# Reshaping a nanobody against RsfS

A tryptophan sits on one strand of the ribosomal silencing factor RsfS, offering a binder its broad aromatic ring amid hydrophobic and acidic neighbours. This protein, from Pseudomonadota, was the target for a 121-residue nanobody.

Target sequence: MLTIEEKVLAVVAALEDIKANDICVLDTSKKSPMFERMVIASANSPRQTRALADHVSKQLKSRGEQILSVEGEESGEWVLVDLGDVVVHVMQPAVRSYYQLEDLWSMRHLPPNATNEVK

Starting nanobody: EVQLLESGGGLVQPGGSLRLSCAASGFTVSDYFMSWVRQAPGKGPEWVSGISKGSGRTYYADSVKGRFTISRDNSKNTLYLQMNSLRAEDTAVYYCARNLMHFHPNLYDYRGQGTLVTVSS

Co-folded model of the target and the binder:
């Protein structure tokens, strides 16, 4: 069982193995009741996004960690790997620029309504 | 088509209680992280509470802990917010929202039209 810091280091190493861009690690322990760290990285293609997420999953499993969920694999534009206290986002650059996850801790806009055509 | 419809808002005195409902259609509520978000007049939106998919672990903003309870009824595909010990600062339009990714409390792909809660003497 890895400590949170060991888990983050393993995630970053796995992302570097597959040449992820712009890796960012955020300490969310005082801002979110749901997880302690958020790791964000960019990929140049949907195939690379999925490969990064898969590699993170396999590397953490090989260290005895459980992968709680993986979301977004179908499109590959944004894949999330949930490790419990660490959450990993791998995103195409355009998606990352649009959502700006690093800045969302002060909510800036109302969420889109259910009939809004733009996401 | 995803739809969310909030109800149960109204005028209530300080110290009072209200129960908000959010009827969902087009998706199964228990498959998503669901949130209540409120927006007071002249202010930005504020995340209030969330409930995780599946077995439903609950989360609360510090401003409402101990006073508000989120829940859902999967047989009715409906989300609830029980609000007790209401204060004037709880006055806002309350929205239910579906989180875009289940672990980001401030990022939603759908919300309803909202229901107004006014807490006043």
């Amino acid at each position: 069982m890895l400590t949170i810091e060991e888990k983050v280091l393993a995630v970053v190493a796995a992302l570097e193995d597959i040449k992820a861009n712009d890796i960012c690690v955020l300490d969310t322990s005082k801002k979110s009741p749901m997880f302690e760290r958020m790791v964000i990285a960019s990929a140049n293609s949907p195939r690379q996004t999925r490969a990064l997420a898969d590699h993170v999953s396999k590397q953490l499993k090989s260290r005895g960690e459980q992968i709680l969920s993986v979301e977004g694999e179908e499109s590959g534009e944004w894949v999330l790997v949930d490790l419990g206290d660490v959450v990993v986002h791998v995103m195409q650059p355009a998606v990352r620029s649009y959502y700006q996850l690093e800045d969302l801790w002060s909510m800036r806009h109302l969420p889109p309504n259910a009939t809004n055509e733009v996401k | 088509e995803v739809q969310l419809l909030e109800s149960g808002g109204g005028l209530v005195q300080p110290g009072g209680s209200l129960r908000l409902s959010c009827a969902a259609s087009g998706f199964t509520v228990s498959d998503y992280f669901m949130s209540w978000v409120r927006q007071a007049p002249g202010k930005g939106p504020e995340w209030v509470s969330g409930i995780s998919k599946g077995s439903g672990r609950t989360y609360y903003a510090d401003s409402v802990k101990g006073r508000f309870t989120i829940s859902r009824d999967n047989s009715k595909n409906t989300l609830y917010l029980q609000m007790n010990s209401l204060r004037a600062e709880d006055t806002a339009v309350y929205y239910c929202a579906r989180n875009l990714m289940h672990f980001h409390p401030n990022l939603y792909d759908y919300r309803g039209q909202g229901t107004l809660v006014t807490v006043s003497s």

The structures here were modelled, so every effect on binding is a prediction rather than a measurement. Numbering runs sequentially along each chain, with no antibody scheme.

At the start, the nanobody's CDR3 loop lay against that tryptophan, W78, while CDR1 and CDR2 met target M34. Each mutant was built from the best design so far, called the parent sequence, and compared with it.

## 1. H to D at position 102

In CDR3, H102 rested against target E71 and hydrogen-bonded to it. Adding this swap was predicted to make binding weaker. The mutant had no reliable placement, plausibly because aspartate brought a negative charge up to an acidic partner.

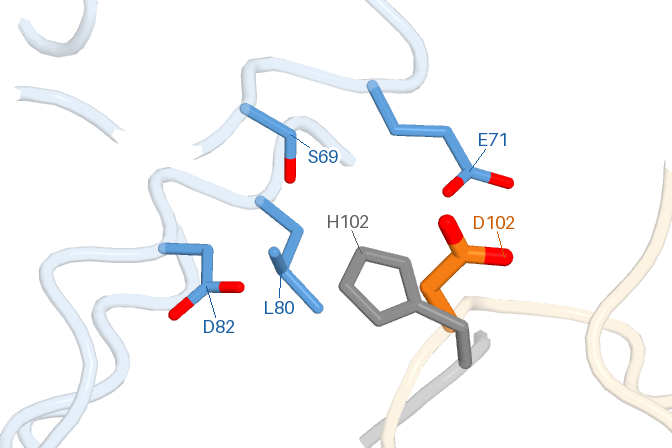
H to D at position 102, with the old side chain gray, the new one orange, and target S69, E71, L80 and D82 blue. Here and below, any dashes link polar atoms that lie close in one sampled model; the discussion ignores those that don't recur across predictions.

## 2. M to I at position 101, Y to W at position 110

Within CDR3, M101 lay on target W78 and L80, and Y110 touched target A114. Predicted binding under these swaps was impaired, and the docking was uncertain. Branched isoleucine may have fitted poorly where flexible methionine had been, though either swap could be responsible.

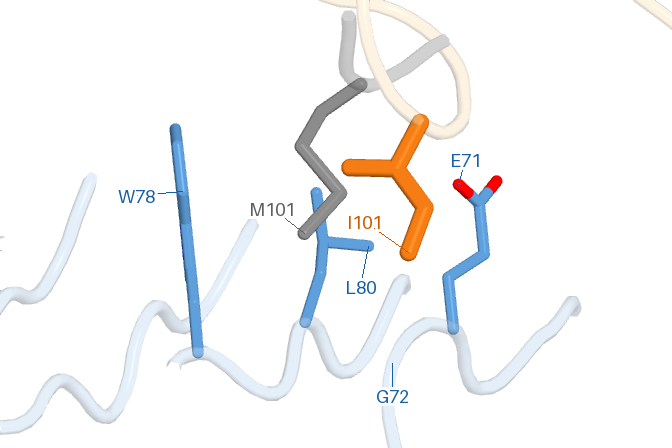
M to I at position 101, overlaid on the parent's pose, with target E71, W78 and L80.

## 3. M to K at position 101, H to Q at position 102

These CDR3 neighbours covered target W78 and L80 (M101) and target E71 (H102). Set against the parent sequence, the mutant had superior predicted binding, and both swaps were carried forward.

The nanobody shifted. K101 kept methionine's contacts, reached target E71 and hydrogen-bonded to the backbone of W78. Q102 hydrogen-bonded to target S69 and made a backbone hydrogen bond with E71. Elsewhere, binder F103 reached target L80 and binder H104 bonded to target W105, while binder L100 and Y108 left target W78 and M107, respectively.

Lysine's greasy stem and charged tip probably suited this mixed surface, but the credit belongs to the pair.

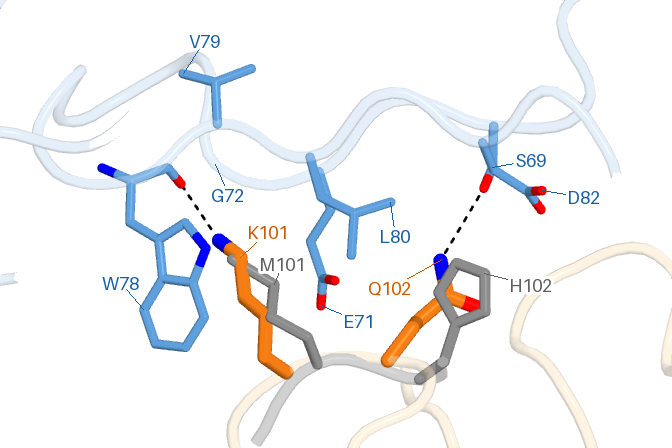
M to K at position 101 and H to Q at position 102, with target S69, E71, W78 and L80.

## 4. N to Q at position 106

N106 in CDR3 only grazed target N113. The computed verdict on this swap was roughly neutral for binding, so the parent sequence stayed. The longer glutamine reached target L104, apparently to little benefit.

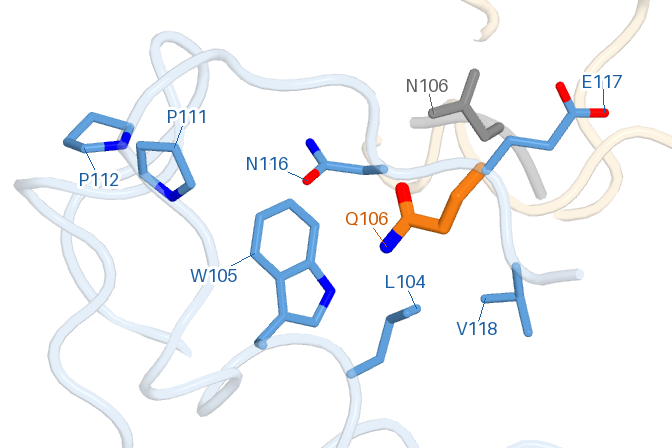
N to Q at position 106, with target L104, W105, P111 and P112.

## 5. R to L at position 57, Y to M at position 108

R57 in CDR2 formed a salt bridge with target D82, while Y108 in CDR3 brushed target N116. The modelled complex held together far less tightly than the parent's, with no dependable geometry. Losing the charge pair was a likely cause, though this mutant did not separate the swaps.

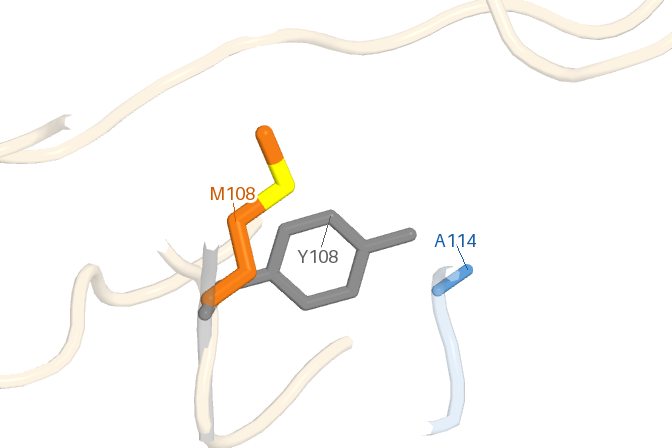
Y to M at position 108, overlaid on the parent's pose, with target A114.

## 6. F to D at position 103

F103 in CDR3 nestled among target M34, F35, L80, D82 and V87. Putting aspartate there was expected to make binding much weaker. No convincing arrangement emerged, probably because a small acid could not fill this mostly hydrophobic pocket and would repel D82.

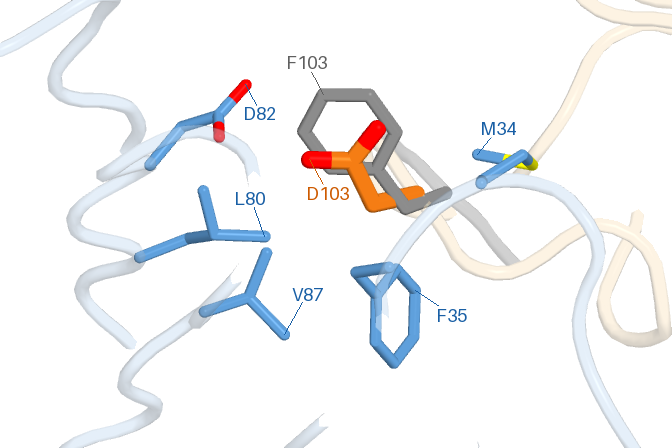
F to D at position 103, with target M34, F35, L80, D82 and V87.

## 7. K to R at position 53, H to V at position 104

K53 in CDR2 skimmed target V70 and E71. H104 in CDR3 pressed against target M38, H89, L101 and W105, hydrogen-bonding to H89 and W105. Predicted binding under these swaps was greatly improved, and the mutant became the parent sequence.

R53 skimmed the same residues, V104 only lightly met target H89, L101 and L104, and binder L107 gained contact with target W78. The contacts alone do not explain so large a gain. Perhaps valine relieved crowding or avoided burying a polar ring, but neither swap was tested alone.

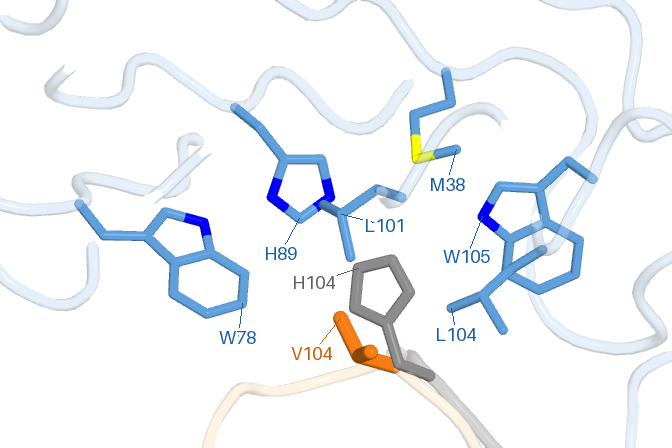
H to V at position 104, with target M38, H89, L101, L104 and W105.

## 8. F to N at position 33

F33 in CDR1 leaned on target M34. Compared with the parent sequence, the mutant's computed binding was far inferior, and its position was unresolved. Methionine packs well against aromatic rings, and a small polar amide was probably a poor substitute.

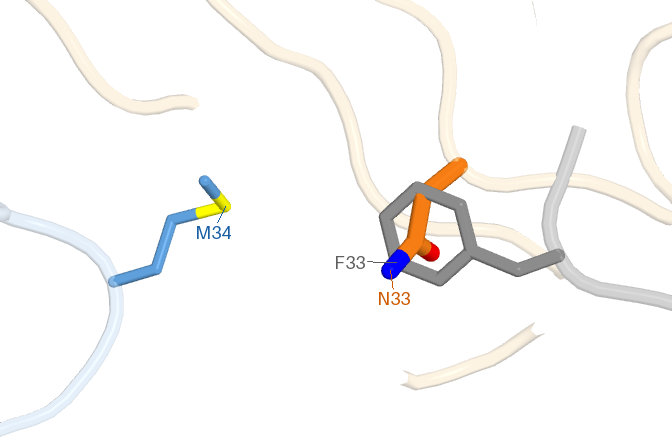
F to N at position 33, with target M34.

## 9. F to R at position 103, L to F at position 107

In CDR3, F103 occupied the pocket around target F35, L80 and V87, while L107 touched target W78 and Y99. The predicted verdict was strongly destabilizing for binding, with no trustworthy pose. Burying arginine's charge was probably costly, and the bulkier ring at 107 may have contributed.

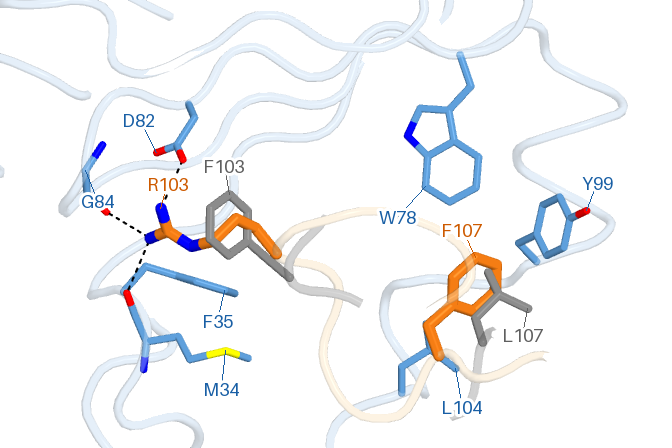
F to R at position 103 and L to F at position 107, with target M34, F35, W78, D82 and Y99.

## 10. L to W at position 100, Y to R at position 108

L100 in CDR3 sat against target Y99, and Y108 made glancing contact with the target's tail at A114, T115, E117 and V118. The mutant was predicted to bind far less tightly than the parent sequence. It could not be placed reliably, leaving both tryptophan's bulk and arginine's charge as suspects.

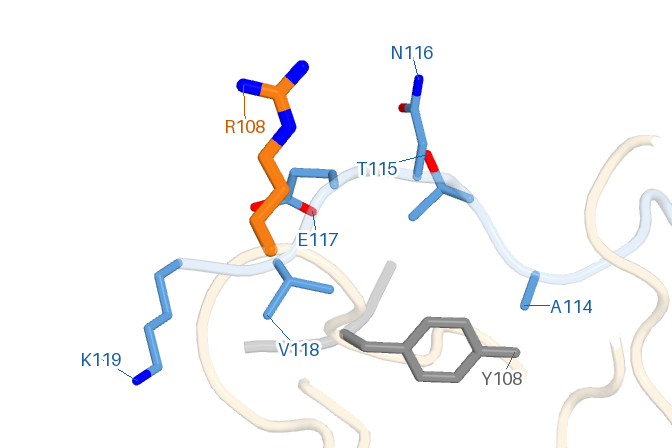
Y to R at position 108, overlaid on the parent's pose, with target A114 through K119.

## 11. K to P at position 101

Binder K101 stretched across target E71, W78 and L80, bonding to the W78 backbone. Introducing proline was expected to weaken binding sharply. The model settled on no clear pose. Proline lacks lysine's reach and hydrogen-bond donors, and may also have bent CDR3.

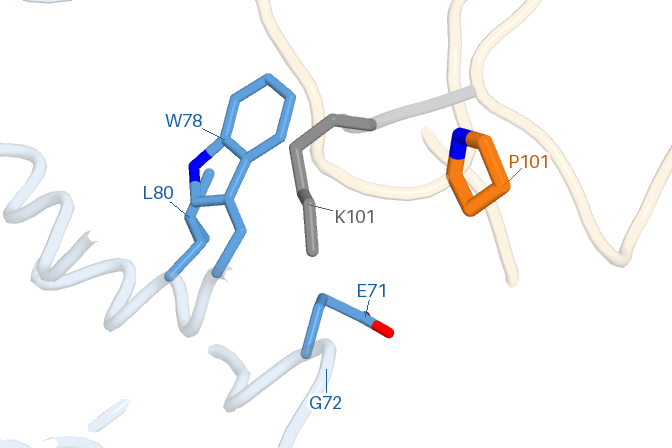
K to P at position 101, with target E71, G72, W78 and L80.

## 12. K to W at position 101, D to F at position 109

Binder K101 held those same contacts, while D109, further along CDR3, just reached target K119. Modelled binding under these swaps was severely impaired, and the geometry was uncertain. A preference for a slender chain at 101 would fit, although the swap at 109 could also have mattered.

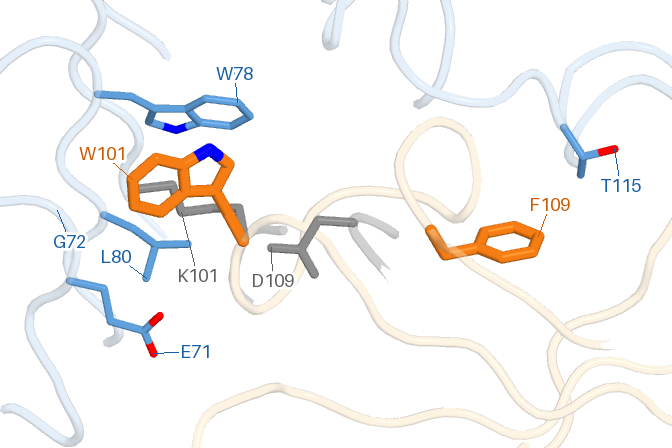
K to W at position 101 and D to F at position 109, with target E71, W78, L80 and T115.

## 13. Y to I at position 59, N to P at position 106

Y59 in CDR2 rested on target M34, and N106 in CDR3 brushed target L104 and A114. Set beside the parent sequence, the mutant was far inferior in predicted binding.

I59 touched target P33 and M34, and P106 met target L104, but binder P105 lost its contact with target W105. Consecutive prolines may have distorted the loop, or the aromatic ring at 59 may have been missed.

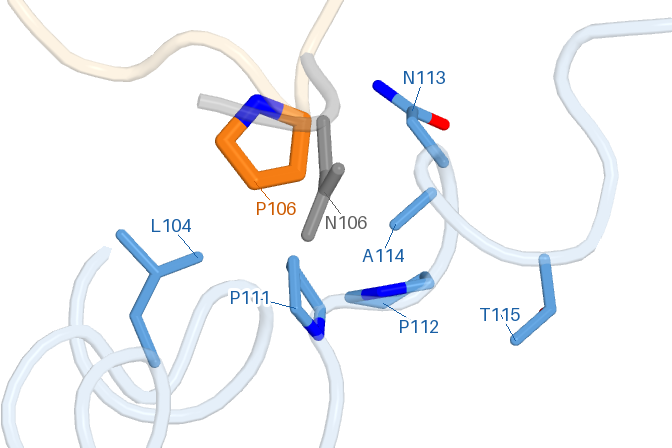
N to P at position 106, with target L104 and P111 through T115.

## 14. N to Q at position 106

Binder N106 still had only faint contact with target L104 and A114. The computed verdict was stabilizing for binding, and the swap joined the parent sequence.

Q106 hydrogen-bonded to the backbone of target L104 and lay against L104, W105 and P111. The same swap had been about neutral in mutant 4, before the binder carried R53 and V104. Those changes may have let glutamine put its extra length to use.

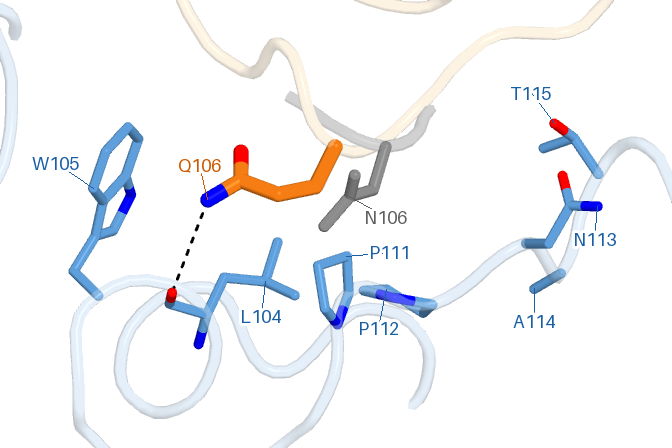
N to Q at position 106, with target L104, W105, P111 and A114.

## 15. R to G at position 57, D to Y at position 109

Binder R57 lay along target L68 and paired with target D82, while binder D109 grazed target T115. The modelled complex was far less tightly bound than the parent's. G57 made no lasting contact, and Y109 only skimmed target N116 and E117, suggesting that the missing arginine was the main cost.

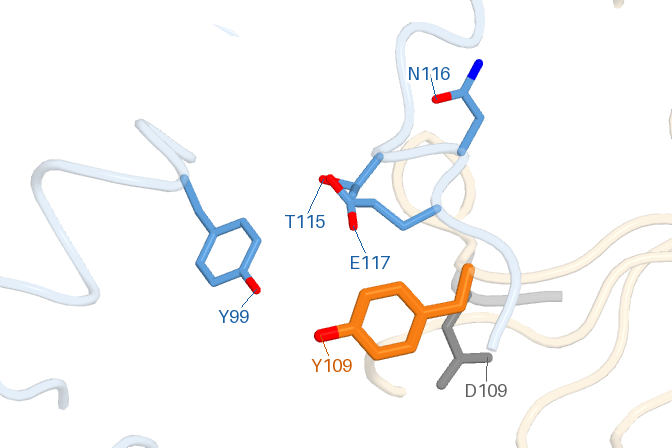
D to Y at position 109, with target Y99, T115, N116 and E117.

## 16. R to L at position 57

Here binder R57, the partner of target L68 and D82, was changed alone. Adding this swap was predicted to make binding much weaker. Leucine found no steady hold on the target, most likely because it lacked both the reach and the charge for the salt bridge.

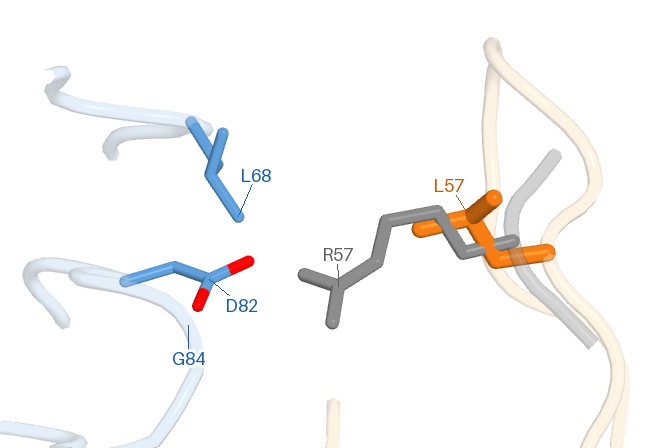
R to L at position 57, with target L68, D82 and G84.

## What RsfS wants from a binder

The best design was mutant 14, with far better predicted binding than the start and a confidently modelled interface. It carried K to R at position 53, M to K at 101, H to Q at 102, H to V at 104 and N to Q at 106.

Final nanobody: EVQLLESGGGLVQPGGSLRLSCAASGFTVSDYFMSWVRQAPGKGPEWVSGISRGSGRTYYADSVKGRFTISRDNSKNTLYLQMNSLRAEDTAVYYCARNLKQFVPQLYDYRGQGTLVTVSS

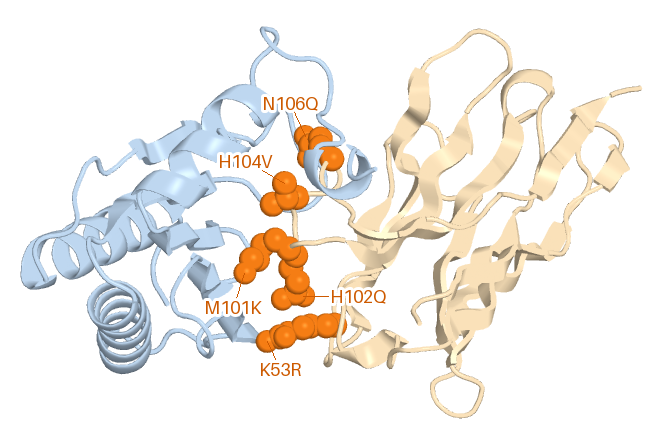
The final complex, with the target pale blue, the binder pale orange and side chains that differ from the start as orange spheres.

Judging by single swaps, the predictions favor four binder anchors: aromatic F103 in the hydrophobic pocket, aromatic F33 on target M34, long and positive R57 against target D82, and flexible K101 across target E71, W78 and L80.

Around these, they favor neutral hydrogen-bonding side chains, with Q102 beside target S69 and E71, and Q106 reaching the backbone of target L104. Q102 was tested only with K101, and Q106 helped only once R53 and the small, hydrophobic V104 had arrived together.

The predictions argue against an acid at binder position 102, a charge at 103, a small polar residue at 33, proline at 101 and losing the arginine at 57. More tentatively, since the evidence came from paired swaps, they also disfavor branched or bulky residues at 101 and proline at 106.